# Minibinder variants against an Oxalobacteraceae DUF2946 family protein

The target is a DUF2946 family protein from Oxalobacteraceae.

Target sequence: MDQIVLQAMQKWPNVPHCHGWLGLDARGAWRMRDETAQRQNLPGDKIMHIALVGFINRNYKADEQGCWYFQNGPQRVYVDLALTPYIAHTDPLQGYVLQTGEAMGAIEAVMLTEEGRLLLIAA

Starting minibinder, the first running best: SIELPTEKEFMELMEEKGKKEVFLVNLDPTKEEIDAVIELLKENGVSEEVRKRVKKALKKRLAQ

The predicted pose of the binder on its target:
């Protein structure tokens, strides 16, 4: 987590959290869900700003209840997950890379869904 | 080696490990990446039977 984010959390510890505005789709794209998308439960518009995506990825965590959020300074922005909190893709140089840019760890379990998707439990 | 669990076994493992240090990951290859996925599974000790089923399932899904 970025140091400037940690400092903001200490300075403003009681900012109300945000729900519904940020999604992670099944392909690993971050999406901004405006009020219309939230009301209709639509995926939202793909976030194309590389710097913003990087900031989200560096400050992405689970809470104690297993809900995932982006720590936006003092405010937690909770993520609507289409599938799993991490989506891996192949990479010619690194093998497998998560949507966060991190390398995937060792595989401990494998599952196939009815739709033909591959779910992994990785370290 | 790694074999396919039942759905119940996988969900139980996911709940236990997803709350700790283990990441729940959806692997989303392109059609051209299928062989790379199968090799990754082999390197991680996934059985040949499981790898054959995964390859067939990925080919079917990505052909759409």
């Amino acid at each position: 987590m970025d140091q400037i984010v940690l400092q903001a959390m200490q300075k403003w510890p009681n900012v109300p959290h945000c729900h519904g505005w940020l999604g992670l789709d099944a392909r690993g794209a971050w999406r901004m869900r405006d009020e219309t998308a939230q009301r209709q439960n639509l995926p939202g518009d793909k976030i194309m700003h590389i710097a913003l995506v990087g900031f989200i990825n560096r400050n992405y965590k689970a809470d104690e209840q297993g809900c995932w959020y982006f720590q936006n300074g003092p405010q937690r922005v909770y993520v609507d997950l289409a599938l799993t909190p991490y989506i891996a893709h192949t990479d010619p140089l690194q093998g497998y890379v998560l949507q966060t840019g991190e390398a995937m760890g060792a595989i401990e379990a494998v599952m196939l869904t009815e739709e033909g998707r591959l779910l992994l439990i990785a370290a | 080696s790694i074999e396919l669990p039942t759905e119940k076994e996988f969900m139980e493992l996911m709940e236990e490990k997803g709350k700790k240090e283990v990441f729940l990951v959806n692997l989303d290859p392109t059609k051209e990446e299928i062989d790379a996925v199968i090799e990754l599974l082999k390197e991680n000790g996934v059985s040949e039977e499981v790898r054959k089923r995964v390859k067939k399932a990925l080919k079917k899904r990505l052909a759409q």

Every structure and binding effect on this page is a computed prediction; none has been measured.

## 1. Phe10Glu with Leu41Ile

Both mutations are on the binder. Phe10, on helix 1, lies against target residues Ala109, Val110, Met111, Leu119 and Ile121. Leu41, on helix 2, only grazes target Ile107, Val110, Leu118 and Leu120.

Phe10Glu with Leu41Ile: a much worse binder, by prediction. The running best stays as it is. The model settles on no reliable placement for this variant, so there are no new contacts to read. A likely reason is that Glu10 brings a negative charge to a greasy patch, though Leu41Ile is not tested separately.

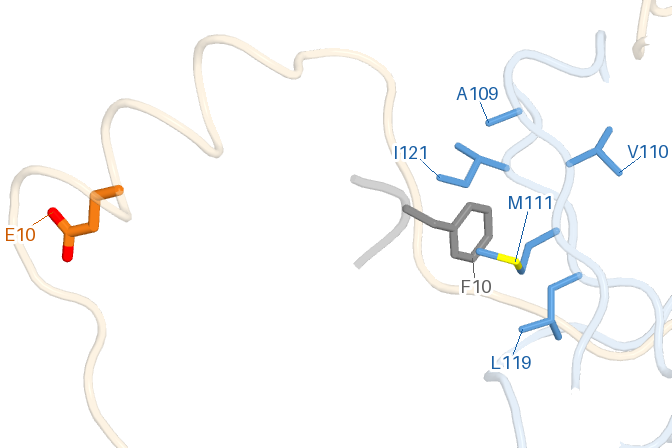
Binder mutation Phe10Glu, laid onto the earlier design's pose, with the old side chain gray, the new one orange and target residues Ala109, Val110, Met111, Leu119 and Ile121 blue. In every panel, a dashed line is a polar contact in that particular model; the text follows the consensus of the predictions, so the two can differ.

## 2. Val25Ala with Leu27Val

Both residues are on the binder's strand, which pairs with the target through its backbone. Val25 touches target Tyr86, Ala88, Leu98 and Met104; Leu27 touches target Ala88, Tyr96, Leu118 and Leu120.

Checked in silico, Val25Ala with Leu27Val looks like a large binder upgrade, and the pair is carried forward. Ala25 keeps only Tyr86 as a side-chain neighbor, and Val27 lets go of Ala88, but both backbone pairings survive. Nearby, binder Asn26 gains a side-chain hydrogen bond to target Thr84, and binder Asp28 gains one to target His89. These polar contacts may outweigh the lost greasy ones.

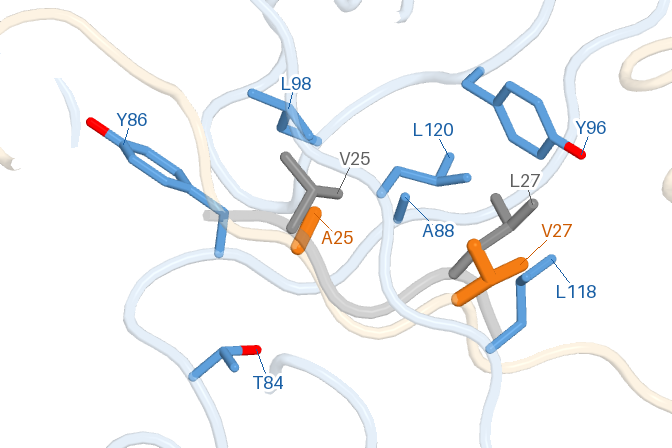
Binder mutations Val25Ala and Leu27Val, with target residues Thr84, Tyr86, Ala88, Tyr96, Leu98, Leu118 and Leu120.

## 3. Ala25Ile with Val27Leu

This variant enlarges the same two strand positions. In the running best, Ala25 meets target Tyr86, while Val27 meets target Tyr96, Leu118 and Leu120.

Ala25Ile with Val27Leu, predicted call: much worse. The running best is kept. Ile25 reaches target Ala88, Leu98 and Met104 as well as Tyr86, and Leu27 regains Ala88. The side-chain hydrogen bonds from binder Asn26 to Thr84 and from binder Asp28 to His89 disappear. The likely lesson is that extra greasy contact here does not make up for losing them.

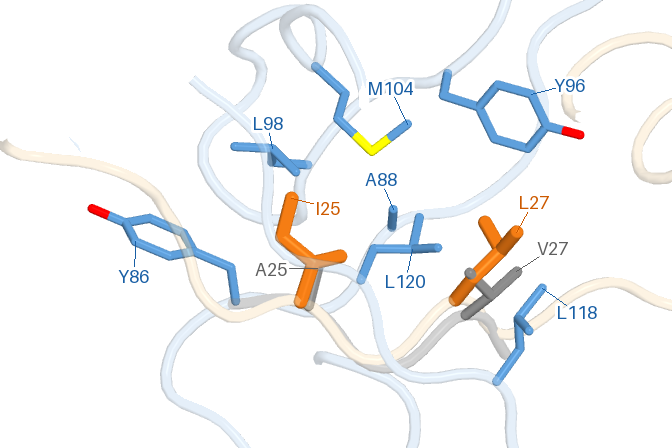
Binder mutations Ala25Ile and Val27Leu, with target residues Tyr86, Ala88, Tyr96, Leu98, Met104, Leu118 and Leu120.

## 4. Lys17Glu with Leu24Ala

Lys17, on the binder's helix 1, forms a salt bridge with target Glu108. Leu24, on the strand, covers target Thr84 and Pro85 and pairs through its backbone with Tyr86.

In the presence of Lys17Glu and Leu24Ala, predicted binding to the target appears greatly diminished, so the running best is unchanged. Glu17 has no steady partner on the target, and Ala24 makes only faint contact with Thr84, Tyr86 and Leu120. Binder Asp28 also loses its salt bridge with target Arg27. Reversing the charge at 17 removes the attraction to Glu108, a plausible part of the loss, but the two mutations cannot be separated.

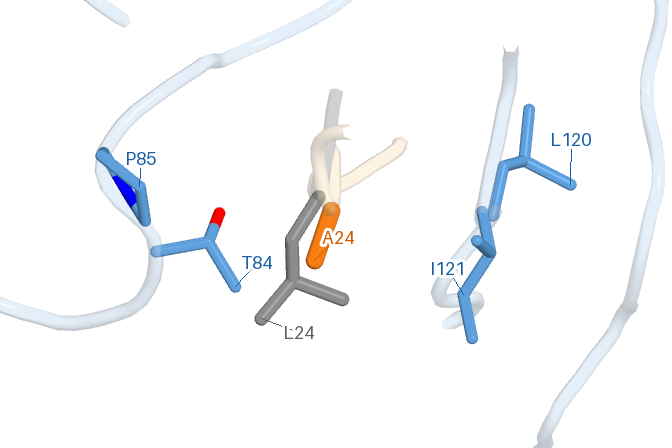
Binder mutation Leu24Ala, with target residues Thr84, Pro85, Leu120 and Ile121.

## 5. Asn26Phe with Leu58Gly

Asn26, mid-strand on the binder, rests on target Leu83 and Leu119, hydrogen-bonds to Thr84 through both backbone and side chain, and pairs by backbone with Tyr86 and Ala88. Leu58, on helix 3, lightly brushes target Gly116.

With Asn26Phe and Leu58Gly in place, the binder is predicted to underperform the running best by a wide margin, and it is not adopted. The whole pose moves, and neither new residue keeps a steady target contact. Phenylalanine cannot replace asparagine's polar side-chain bond to Thr84, which probably contributes.

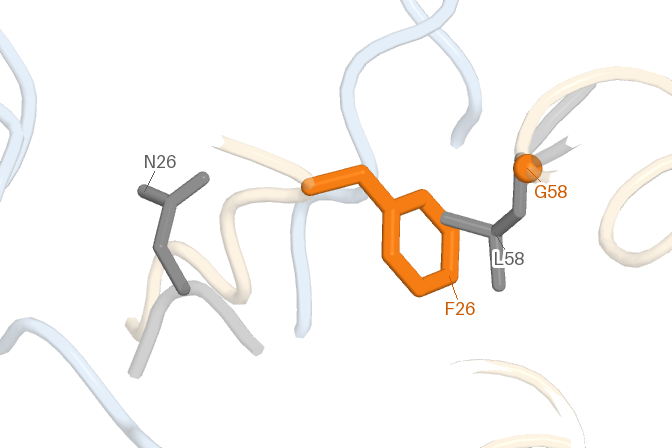
Binder mutations Asn26Phe and Leu58Gly, with the old binder laid onto the new pose and no target residue close enough to be drawn.

## 6. Lys17Leu with Arg61Gln

Lys17 again starts with its salt bridge to target Glu108. Arg61, on the binder's helix 3, sits over target Gly116 and Arg117 and hydrogen-bonds to the backbone of Gly116, despite having a like charge close by in Arg117.

Where Lys17Leu and Arg61Gln are made, this binder's predicted affinity plainly slips. The running best stands. Leu17 turns to target Ile121, while Gln61 makes only light contact with Gly116 and Arg117. Leucine has no charge with which to hold Glu108, a likely cost, but the share owed to Arg61Gln is unknown.

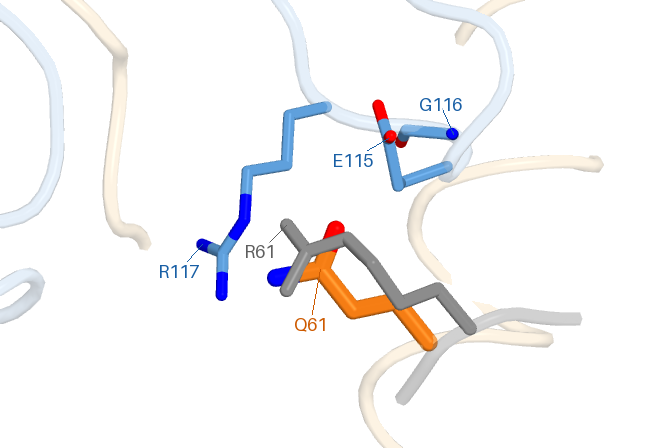
Binder mutation Arg61Gln, with target residues Glu115, Gly116 and Arg117.

## 7. Leu24Ile with Glu33Asp

Leu24 lies against target Thr84 and Pro85, with backbone pairing to Tyr86. Glu33, on the binder's helix 2, hydrogen-bonds to target Thr90.

Leu24Ile with Glu33Asp: a much worse binder, as modelled, and the running best remains. Ile24 touches Thr84 and Ile121 but no longer pairs with Tyr86. Asp33 is left with only a marginal contact to Thr90, perhaps because its side chain is shorter. Either loss could matter.

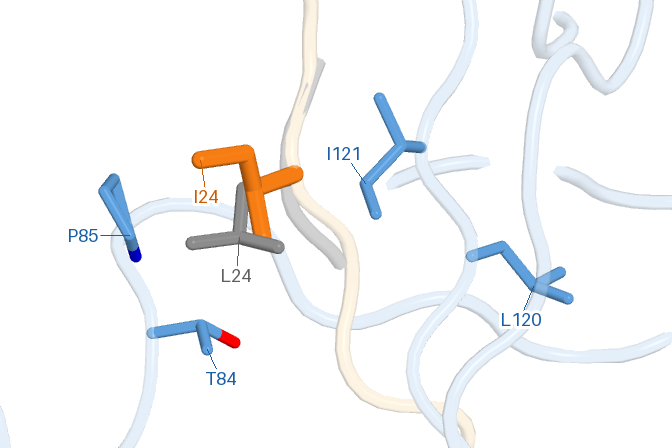
Binder mutation Leu24Ile, with target residues Thr84, Pro85, Leu120 and Ile121.

## 8. Leu41Ile with Asn44Lys

Both positions are on the binder's helix 2. Leu41 meets target Leu118, and Asn44 meets target Ile107.

Checked in silico, Leu41Ile with Asn44Lys looks like a severe binder downgrade. The running best is retained. No dependable placement emerges, so the contacts cannot explain the result. One possibility is that a charged lysine is unwelcome beside greasy Ile107.

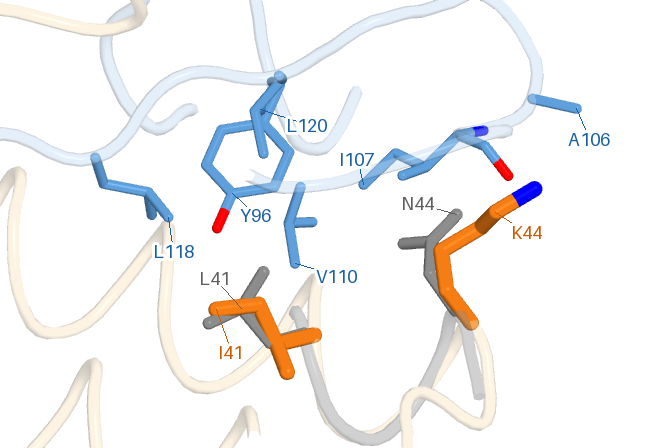
Binder mutations Leu41Ile and Asn44Lys, laid onto the earlier design's pose, with target residues Tyr96, Ala106, Ile107, Val110, Leu118 and Leu120.

## 9. Ala25Val with Asn26His

On the binder's strand, Ala25 touches target Tyr86 and pairs with Leu120. Its neighbor Asn26 touches Leu83 and Leu119 and holds Thr84 through backbone and side chain.

Ala25Val with Asn26His, predicted call: much worse, and not carried forward. Val25 adds target Ala88, Leu98 and Met104. His26 spreads over Leu83, Thr84, Ile87, Arg117 and Leu119 and keeps its backbone bonds, but not the side-chain bond to Thr84. That missing bond is a reasonable suspect, since contact overall is broader.

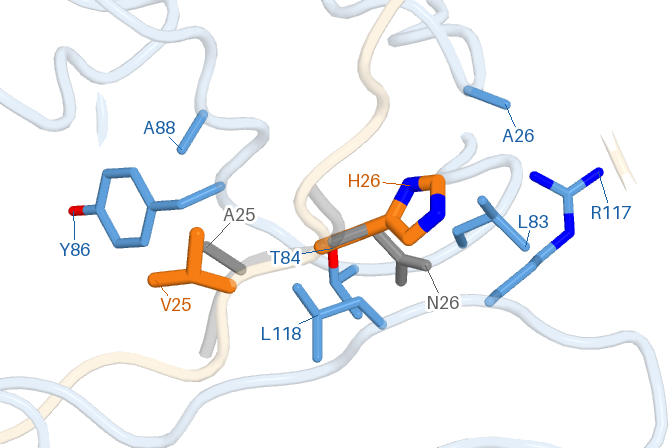
Binder mutations Asn26His and Ala25Val, with target residues Ala26, Leu83, Thr84, Tyr86, Ala88, Arg117 and Leu118.

## 10. Ala25Val with Asn44Glu

Ala25 has its small contact with target Tyr86, and Asn44 rests on target Ile107.

In the presence of Ala25Val and Asn44Glu, predicted binding appears plainly diminished; the running best holds. Val25 again reaches Ala88, Leu98 and Met104, and Glu44 still touches Ile107. Binder Leu24 loses its backbone pairing with Tyr86, and binder Asp28 its bond to His89. The bulkier residue at 25 may disturb its strand neighbors, although Asn44Glu could also contribute.

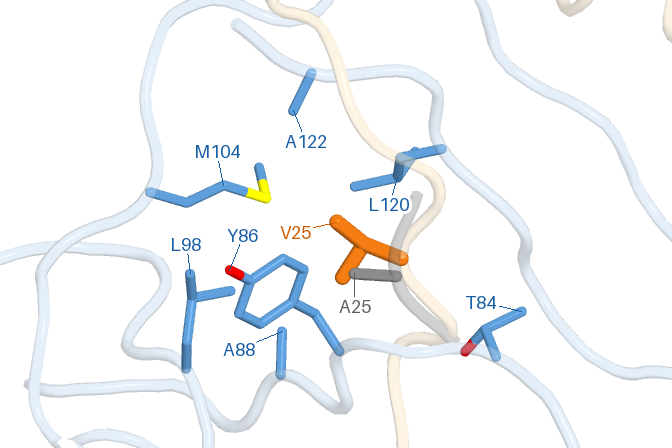
Binder mutation Ala25Val, with target residues Thr84, Tyr86, Ala88, Leu98, Met104, Leu120 and Ala122.

## 11. Ala25Gln with Glu33Ala

Ala25 sits by target Tyr86 with a backbone pairing to Leu120. Glu33 hydrogen-bonds to target Thr90.

With Ala25Gln and Glu33Ala in place, the binder is predicted to fall far short of the running best, which is kept. The pose shifts: Gln25 now meets target Arg27 and His89 and pairs with Ala88 instead of Leu120, while Ala33 has no steady contact. A larger, polar side chain probably fits poorly at 25, but the loss of Glu33's bond is mixed in.

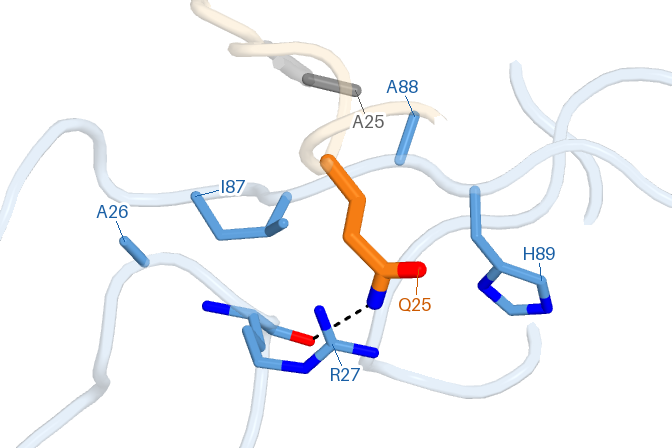
Binder mutation Ala25Gln, with the old binder laid onto the new pose and target residues Ala26, Arg27, Ile87, Ala88 and His89.

## 12. Leu24Gly with Leu40Ala

Leu24 covers target Thr84 and Pro85. Leu40, on the binder's helix 2, covers target Thr90, Gly95 and Tyr96.

Where Leu24Gly and Leu40Ala are made, predicted affinity plainly slips, leaving the running best in place. Gly24 has only weak contacts, and Ala40 keeps Tyr96 alone. Both mutations remove greasy side chain from the interface, which likely explains some of the drop.

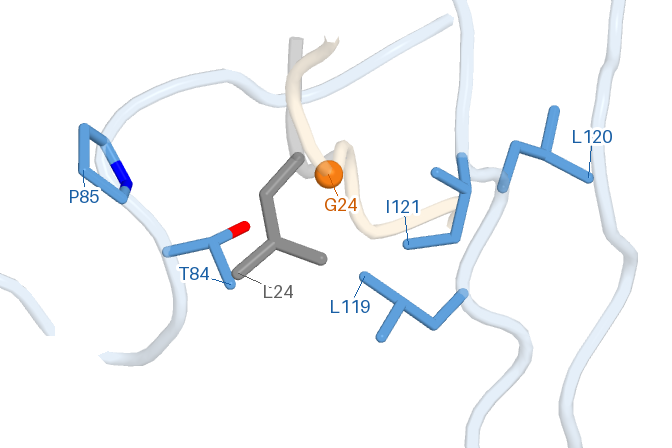
Binder mutation Leu24Gly, with target residues Thr84, Pro85, Leu119, Leu120 and Ile121.

## 13. Glu7Lys with Leu24Ser

Glu7, on the binder's helix 1, has no steady target contact in the running best. Leu24 has its usual place against target Thr84 and Pro85, paired with Tyr86.

Glu7Lys with Leu24Ser: a plainly worse binder, by prediction, so the running best does not change. Lys7 also finds no steady partner, and Ser24 makes only slight contact with Thr84, Tyr86 and Leu119. Serine is smaller and more polar than leucine, a likely handicap here.

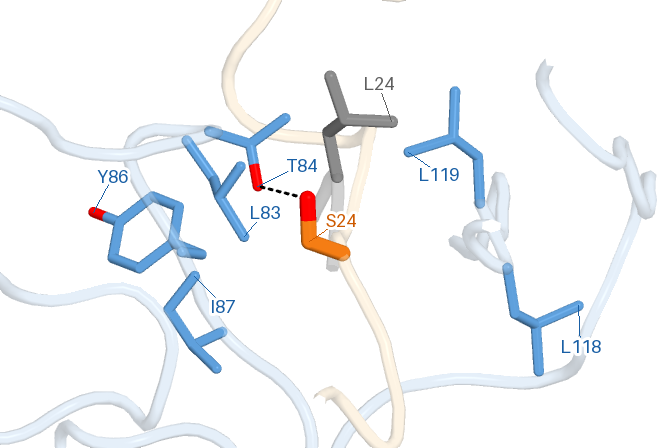
Binder mutation Leu24Ser, with the old binder laid onto the new pose and target residues Leu83, Thr84, Tyr86, Ile87, Leu118 and Leu119.

## 14. Leu4Phe with Val54Phe

Leu4, in the binder's opening loop, touches target Val110 and Met111. Val54, on helix 3, touches target Leu118.

Checked in silico, Leu4Phe with Val54Phe looks like a large binder downgrade, and it is set aside. The model gives no trustworthy placement, so contacts cannot account for the result. Both new side chains are greasy but bigger, so crowding is possible.

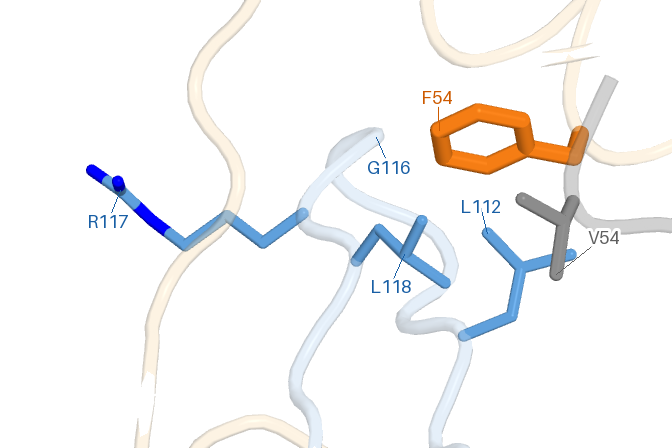
Binder mutation Val54Phe, with target residues Leu112, Gly116, Arg117 and Leu118.

## 15. Pro5Gln with Lys20Gly

Both positions are in binder loops. Pro5 skims target Val110 and Met111; Lys20 has only slight contact with target Asp63 and Glu64.

Pro5Gln with Lys20Gly, predicted call: plainly better. This variant becomes the running best. Gln5 settles on target Ala109 and Val110 and forms a backbone pairing with Val110, while Gly20 has no steady contact. The new pairing is a plausible source of the gain, though Lys20Gly is not isolated.

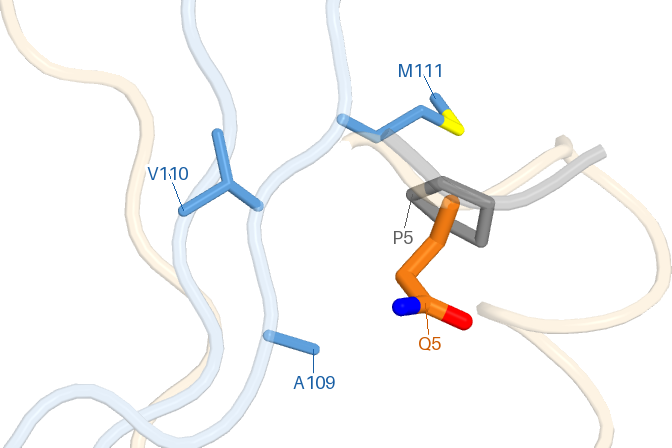
Binder mutation Pro5Gln, with target residues Ala109, Val110 and Met111.

## 16. Phe10Met with Phe23Gln

Phe10, on the binder's helix 1, touches target Ala109, Val110, Met111, Leu119, Leu120 and Ile121. Phe23, on the strand, touches target Tyr86, Leu98 and Ala123 and pairs by backbone with Ala122.

In the presence of Phe10Met and Phe23Gln, predicted binding to the target appears plainly enhanced, and both mutations are carried forward. Met10 stays on Ala109, Met111, Leu119 and Ile121. Gln23 keeps Tyr86, Leu98 and the Ala122 pairing, and its side chain adds a hydrogen bond to the backbone of Gly105. That polar bond may help, but the pair is only tested together.

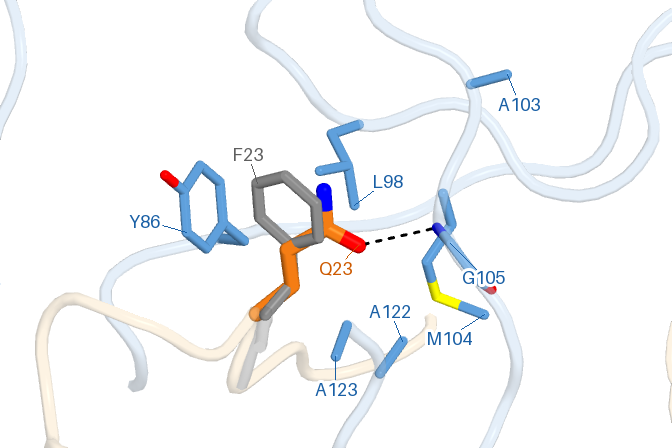
Binder mutation Phe23Gln, with target residues Tyr86, Leu98, Ala103, Met104, Gly105, Ala122 and Ala123.

## The resulting design

The last variant is the overall best, predicted to bind far better than the starting design. It carries Pro5Gln, Phe10Met, Lys20Gly, Phe23Gln, Val25Ala and Leu27Val.

Final sequence: SIELQTEKEMMELMEEKGKGEVQLANVDPTKEEIDAVIELLKENGVSEEVRKRVKKALKKRLAQ

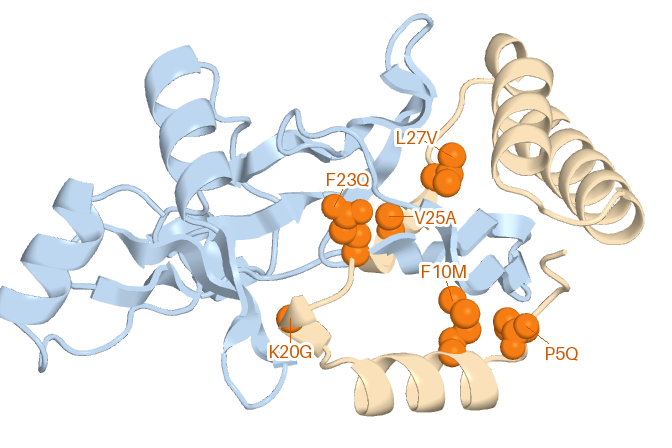
The whole final complex, with the target pale blue, the binder pale orange and the side chains that differ from the start shown as orange spheres.

## What this target wants from a binder

The predictions favor a binder strand that pairs with the target's edge around Thr84 to Ala88 and Leu118 to Ala122. Within it, position 25 should be small: Ala25 does best, and every larger replacement scores worse, always alongside another mutation. Valine at 27 is favored over leucine, though only in tandem with changes at 25. Position 26 favors asparagine, whose side chain can bond to Thr84. Leucine suits position 24; alanine, glycine, serine and isoleucine all appear in weaker variants, each with a partner mutation. Glutamine is promising at 23, where it can reach the backbone of Gly105.

On helix 1, position 10 favors an uncharged, greasy side chain against Ala109, Met111, Leu119 and Ile121. Lysine at 17 looks worth keeping opposite Glu108. In the opening loop, Gln5 is promising for its backbone pairing with Val110.

On helix 2, the safer choices are Glu33 near Thr90, Leu40 near Tyr96, Leu41 near Leu118 and uncharged Asn44 beside Ile107. On helix 3, Arg61 and Val54 are best left alone. The evidence for these helix positions comes from paired mutations, so it is suggestive only.

Above all, the predictions advise against judging a mutation by how much surface it touches: bulk at 25 adds contacts, yet the variants carrying it fare worse.